Client: My target is a MerR family DNA-binding transcriptional regulator from Cyanophyceae: MLLQEKTKQIGTVASLSGVPIKTIRYYEELGLLKASGRTEGGFRLFESDVLSRLHFIKRSQSLGLSLLEIKEFLDVHDQGDLPCEHIKVKLYHVREITYD

The starting minibinder is: PSPEERMAAAIKKLTPRKRLILANPILYDRTNPKSPKQKRGADRWFRIIGEVDPDAVAEARKLMAQ

Co-folded model of the target and the binder:
């Protein structure tokens, strides 16, 4: 029961997020998303958190971040680290803060 | 000055748009944390940004609701 709620087919993800299927596949190719599996018909399956992730990607693009910048943030985020410190340093050149 | 005072000073030097750009990933980390460290760090940054520029935090929350 809970496993059915944890994954969504790419068509459902596109419908709920408003992001075209081709764009979702492109984001996956760039490493912004990761499919968790496939159906017997070959359609990609995604974890339930993919909707929040797509919304973050869209918001970040609307604010002027490149897909490369977004990927750098998501790579750090996925490791459980502090990606906001990284983006702050890169975008704003703020180096006075130490984390000893 | 304390680390938090330095964070606040750095945020004060940003334009309102750059504050919003910073707040967006912080809100994402707060709602989608991969670790307790990440959640605590995001909460800390969000509090400090809100003390410096409450309007930036409010706008970031509105973007999250879209």
């Amino acid at each position: 029961m809970l496993l059915q709620e944890k994954t969504k087919q790419i068509g459902t993800v596109a419908s709920l997020s408003g992001v075209p299927i081709k764009t979702i596949r492109y984001y996956e190719e760039l490493g912004l998303l990761k499919a968790s599996g496939r159906t017997e018909g070959g359609f990609r399956l995604f974890e339930s958190d993919v909707l929040s992730r797509l919304h973050f990607i869209k918001r970040s693009q609307s604010l002027g971040l490149s897909l490369l910048e977004i990927k750098e943030f998501l790579d750090v985020h996925d490791q459980g680290d502090l990606p906001c410190e990284h983006i702050k340093v890169k975008l704003y050149h703020v180096r006075e803060i130490t984390y000893d | 000055p304390s680390p938090e005072e330095r964070m606040a000073a750095a945020i004060k030097k940003l334009t309102p748009r750059k504050r919003l750009i910073l707040a967006n990933p912080i809100l994402y980390d707060r709602t989608n944390p991969k670790s307790p460290k990440q959640k605590r760090g995001a909460d800390r940054w969000f509090r400090i940004i809100g003390e410096v520029d409450p309007d930036a935090v409010a706008e970031a929350r509105k973007l999250m609701a879209q």

Where does it sit?

Consultant: Its second helix lies against a hydrophobic patch formed by target Phe56, Leu63, Leu65 and Phe73. The following loop and third helix meet the target around His77 to Cys84, and the fourth helix reaches target Arg59 and Leu63. All structures and outcomes here are computed predictions, not measurements.

Client: What does Arg17Glu do in the binder's second helix?

Consultant: Arg17 rests against target Leu63 and hydrogen-bonds to its backbone. The calculation strongly disfavors the edit. No reliable pose emerges, possibly because glutamate cannot donate that hydrogen bond.

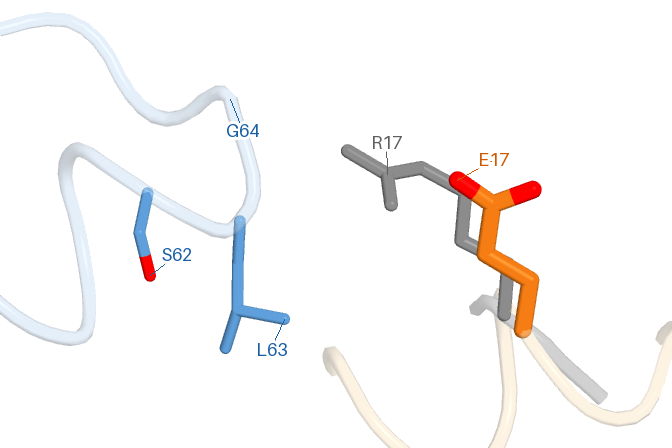
Arg17Glu overlaid on the earlier pose, with the old side chain gray, the new one orange, and target Ser62, Leu63 and Gly64 blue. Only one of the repeated predictions is pictured each time, with dashes for its possible hydrogen bonds; the text goes by what most predictions agree on, which may be fewer bonds.

Client: And Asn24Thr, in the same helix?

Consultant: Asn24 touches target Phe56 and Leu63 and hydrogen-bonds to Arg59 and Ser60. This design is favored and becomes the current lead. Thr24 keeps only the Leu63 contact, but binder Ile21 now reaches that leucine too, and binder Met64 gains target Phe56 and a backbone hydrogen bond to His55. A compact, less polar residue may let its neighbors settle closer.

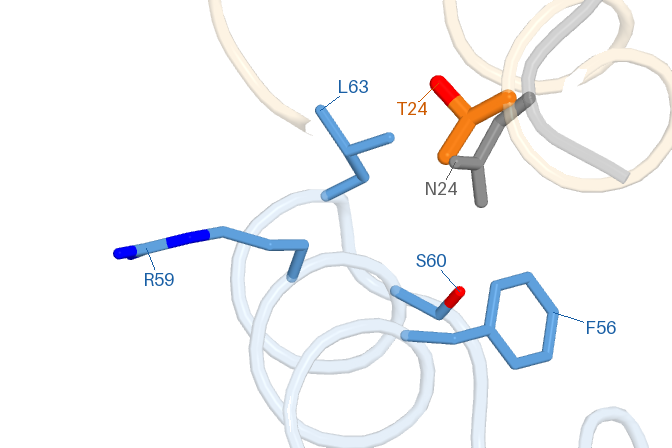
Asn24Thr with target Phe56, Arg59, Ser60 and Leu63.

Client: What about Leu20Asn?

Consultant: Leu20, a helical turn earlier, lies against target Leu63. The edit is strongly disfavored. The binder can no longer be placed with confidence, which suggests that a polar amide is a poor partner for that leucine.

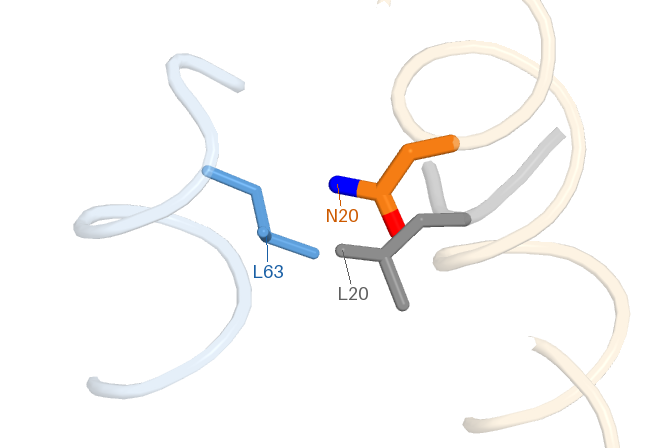
Leu20Asn overlaid on the earlier pose, beside target Leu63.

Client: How does Pro25Phe fare?

Consultant: Pro25, also in the second helix, contacts target Phe56 and Phe73. The calculation favors the edit, so it joins Asn24Thr in the current lead. Phe25 keeps both partners and adds target Leu65, while binder Gln66 gains a hydrogen bond to target Arg59. The aromatic ring probably fills the hydrophobic patch better, and removing proline may also help the helix.

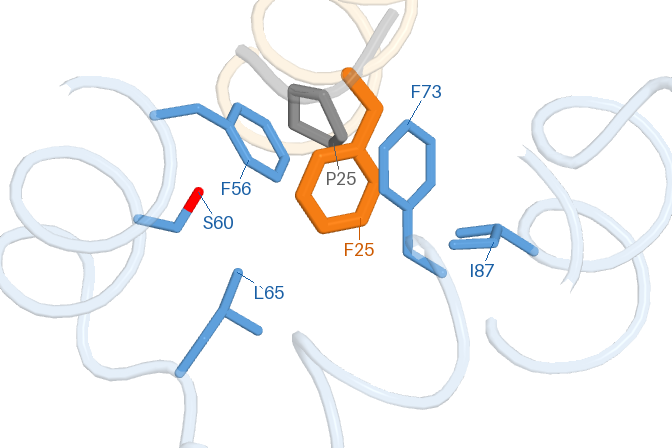
Pro25Phe with target Phe56, Ser60, Leu65, Phe73 and Ile87.

Client: And Ile11Ala, in the first helix?

Consultant: Ile11 has no persistent contact with the target. The prediction is essentially unchanged, and the current lead stays. Alanine makes none either, so the interface seems not to need bulk here.

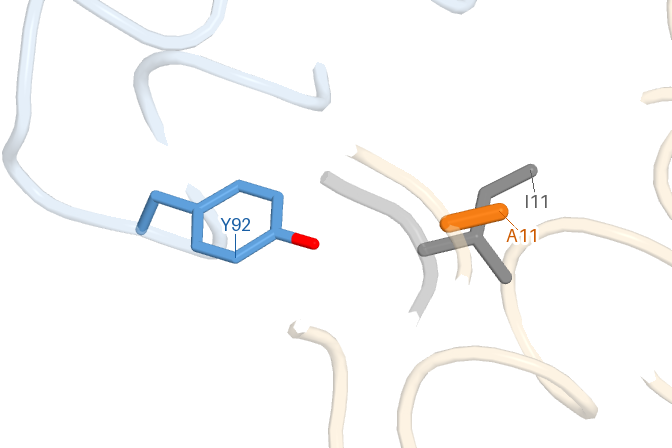
Ile11Ala with target Tyr92.

Client: What happens with Trp45Leu?

Consultant: Trp45, in the third helix, leans on target Cys84. The edit is neither favored nor disfavored, and is not kept. Leucine only grazes target Pro83 and Cys84. Binder Met7 gains target Cys84 and binder Lys18 gains Val94 and Glu96, while binder Tyr28 loses target Phe73 and binder Lys34 loses its salt bridge to Asp49. These shifts may cancel out.

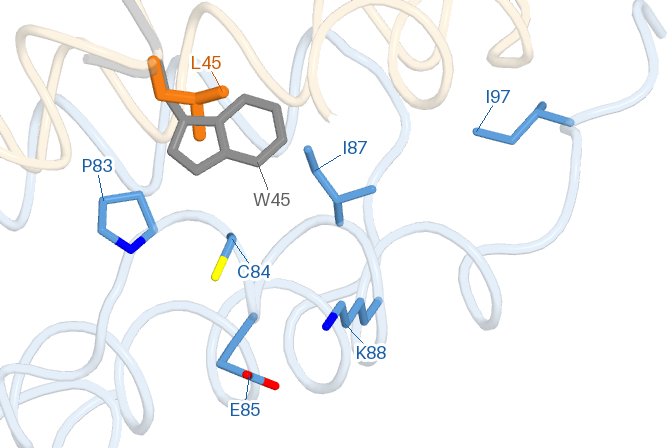
Trp45Leu with target residues including Pro83, Cys84 and Lys88.

Client: And Gln66Asp, at the binder's C-terminus?

Consultant: Gln66 hydrogen-bonds to target Arg59. The calculation has no real preference, so glutamine stays. Aspartate just brushes target His55 and Arg59, and binder Lys18 gains a hydrogen bond to the backbone of target Val94. The chain end may be too mobile to hold a salt bridge.

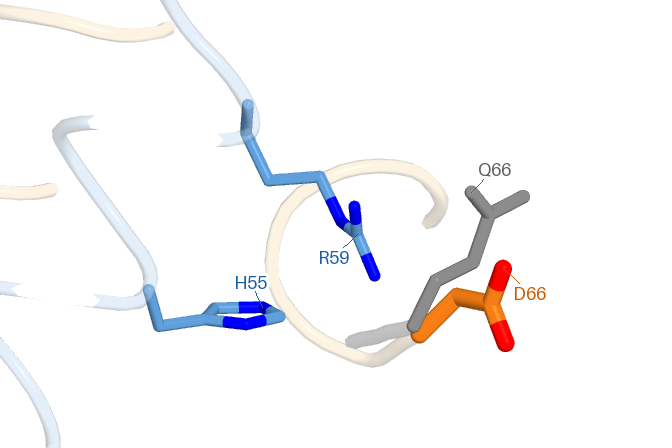
Gln66Asp with target His55 and Arg59.

Client: What does Leu20Phe do?

Consultant: Leu20 still rests on target Leu63. This design comes out level with the current lead and is not adopted. Phenylalanine keeps the contact, while binder Lys18 gains the backbone of target Tyr92 and binder Ile21 gains target Leu91. Taken with Leu20Asn, this suggests that hydrophobicity matters more here than exact shape.

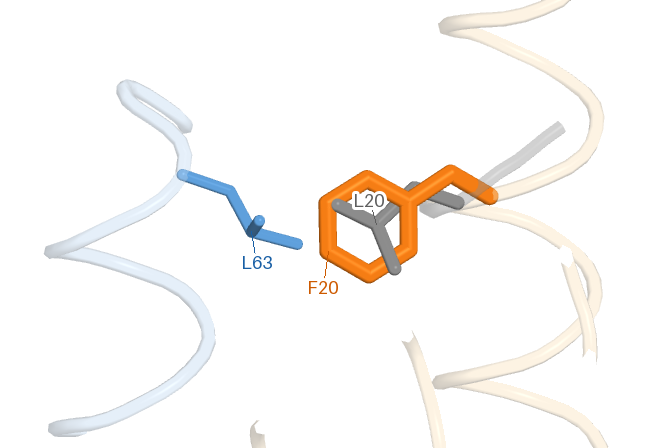
Leu20Phe beside target Leu63.

Client: How about Tyr28Asp?

Consultant: Tyr28, in the second helix, sits against target Arg53, Phe56, Phe73 and His77. The edit is heavily disfavored by the calculation. It yields no trustworthy pose, probably because it removes a broad ring and puts a charge beside hydrophobic residues.

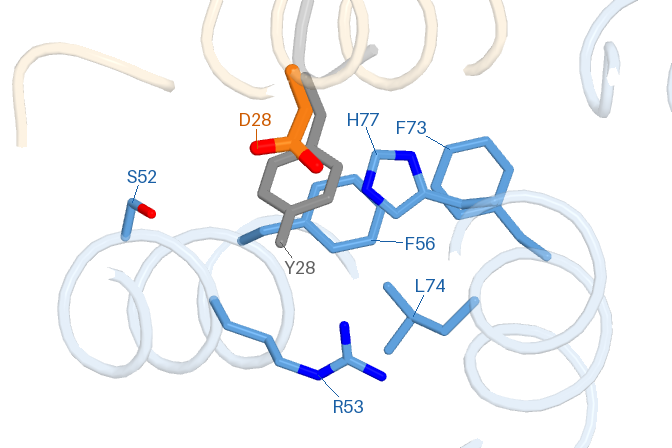
Tyr28Asp overlaid on the earlier pose, with target residues including Arg53, Phe56, Phe73 and His77.

Client: And Ile26Val, in that helix too?

Consultant: In the current lead, Ile26 has no lasting target contact. The outcome hardly moves, so isoleucine remains. Valine has none either, which likely makes the lost carbon unimportant.

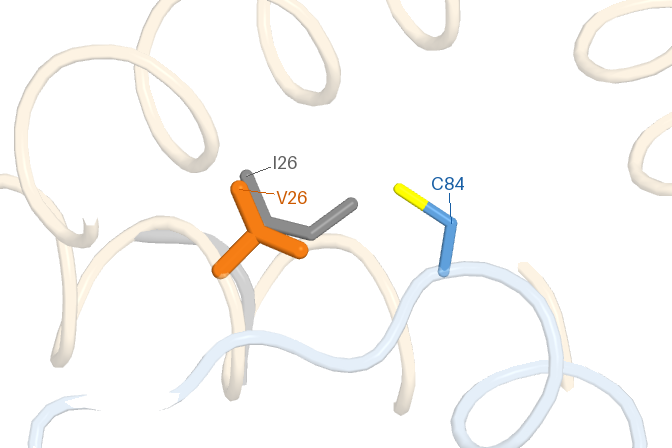
Ile26Val with target Cys84.

Client: What about Lys13Val?

Consultant: Lys13, in the first helix, only skims target Glu96. The calculation is indifferent, and the edit is left out. Valine holds no target contact, though binder Ile21 picks up target Leu91. The lysine's charge apparently contributes little.

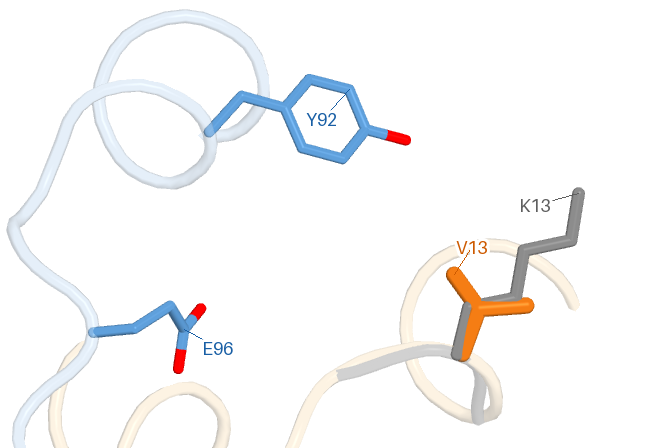
Lys13Val with target Tyr92 and Glu96.

Client: And Pro3Lys?

Consultant: Pro3 sits early in the first helix with no stable target partner. The result is neutral, so proline stays. Lysine finds no partner either, which probably explains it.

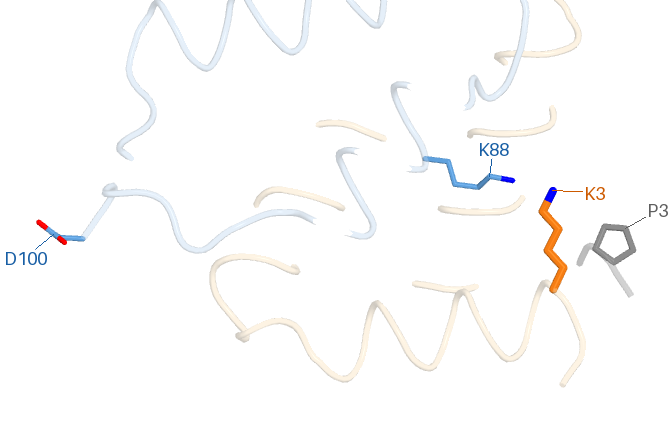
Pro3Lys with target Lys88 and Asp100.

Client: What does Leu63Tyr do in the binder's fourth helix?

Consultant: Binder Leu63 touches target Arg59 and the target's own Leu63. This design is disfavored. Tyrosine keeps both contacts, and binder Lys18 and Ile21 gain target Val94 and Leu91, respectively, so the contacts do not explain the decline.

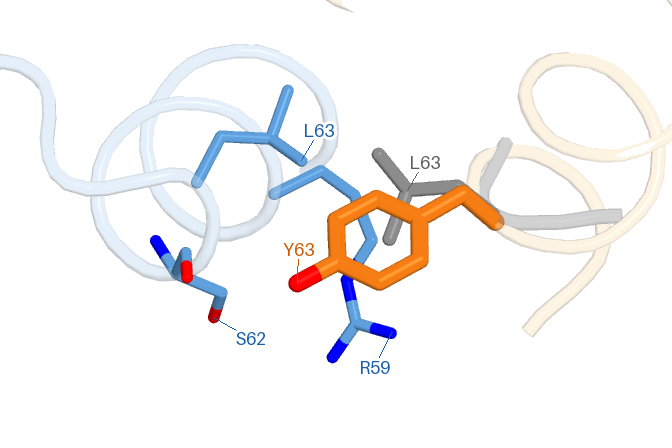
Binder Leu63Tyr with target Arg59, Ser62 and Leu63.

Client: How does Ile21Gly fare?

Consultant: Ile21, in the second helix, nestles against target Leu63 and Leu65. The calculation disfavors the edit by a wide margin. Glycine scarcely reaches target Leu63 and Tyr92, although binder Lys18 and Leu22 gain contacts with that tyrosine. Losing the side chain likely leaves a hydrophobic gap and may loosen the helix.

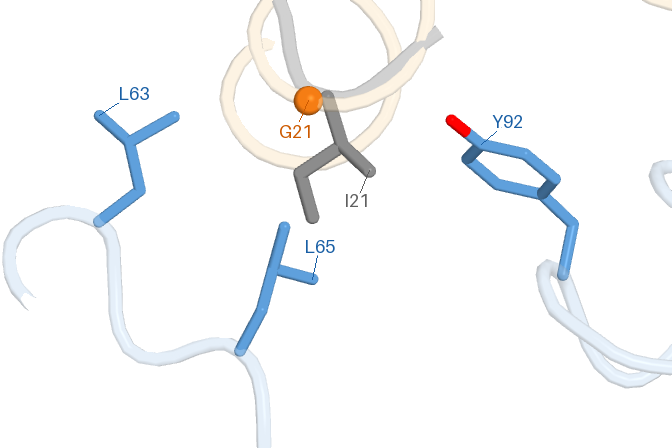
Ile21Gly with target Leu63, Leu65 and Tyr92.

Client: And Lys34Phe, in the loop after that helix?

Consultant: Lys34 forms a salt bridge with target Asp49 and lies along His77 and Asp78. The edit is strongly disfavored. Phenylalanine touches target His77, Asp78 and Gly80 but cannot form the bridge. Binder Lys18 gains one with target Glu96, yet positive charge near the two aspartates appears to matter more.

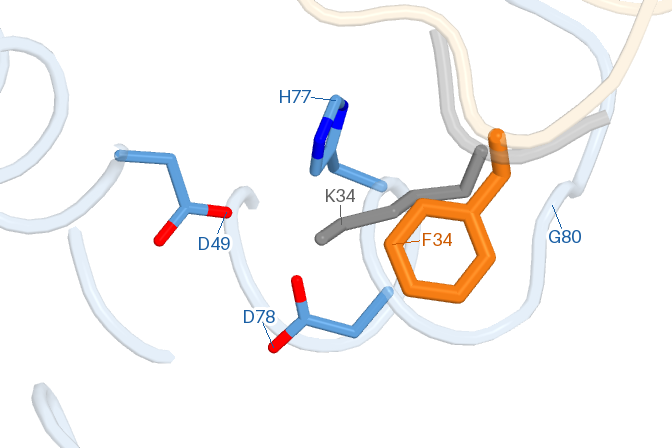
Lys34Phe with target Asp49, His77, Asp78 and Gly80.

Client: What about Gln38Met?

Consultant: Gln38, in the third helix, hydrogen-bonds to the backbone of target His77 and Asp81 and touches Gly80. The design is about even with the current lead, which stands. Methionine rests against target His77 and Gly80, perhaps making up for the lost hydrogen bonds through packing.

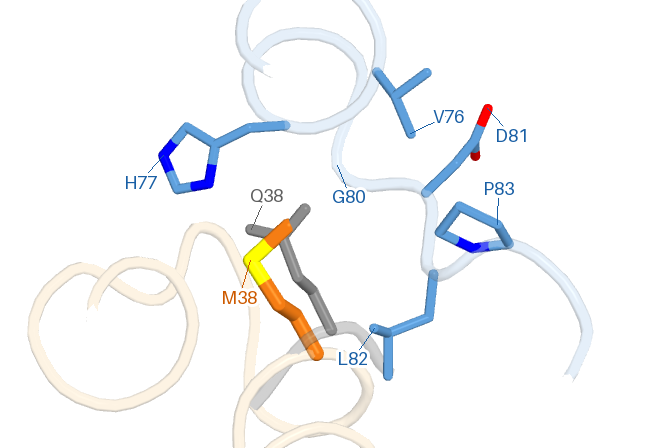
Gln38Met with target residues including His77, Gly80 and Asp81.

Client: Which design is best overall?

Consultant: Asn24Thr/Pro25Phe, which the calculation strongly favors over the start, with a confidently predicted interface: PSPEERMAAAIKKLTPRKRLILATFILYDRTNPKSPKQKRGADRWFRIIGEVDPDAVAEARKLMAQ

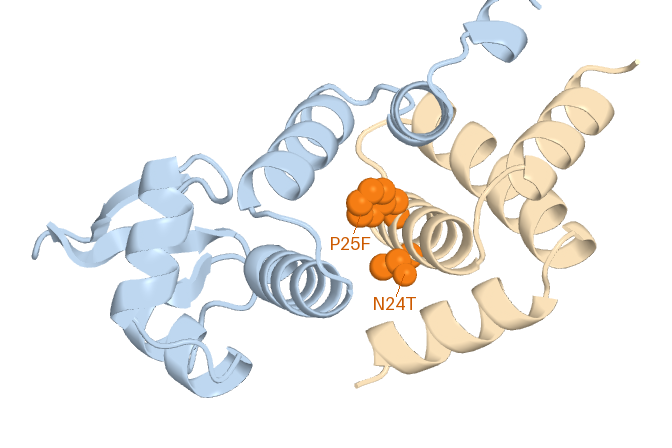
The whole final complex, with the target pale blue, the binder pale orange and the Asn24Thr/Pro25Phe side chains as orange spheres.

Client: So what does this target want from a binder?

Consultant: The predictions favor a second helix that covers target Phe56, Leu63, Leu65 and Phe73 with hydrophobic side chains. On the binder, that means leucine or phenylalanine at 20, isoleucine at 21, threonine over asparagine at 24, and aromatic rings at 25 and 28. Around that core, they favor binder Arg17 for the backbone of target Leu63, and binder Lys34 for target Asp49.

They disfavor an acid at binder position 17 or 28, asparagine at 20, glycine at 21, phenylalanine at 34 and, less severely, tyrosine at 63. Positions 3, 11, 13, 26, 38, 45 and 66 each tolerate the one edit tried, with no predicted gain.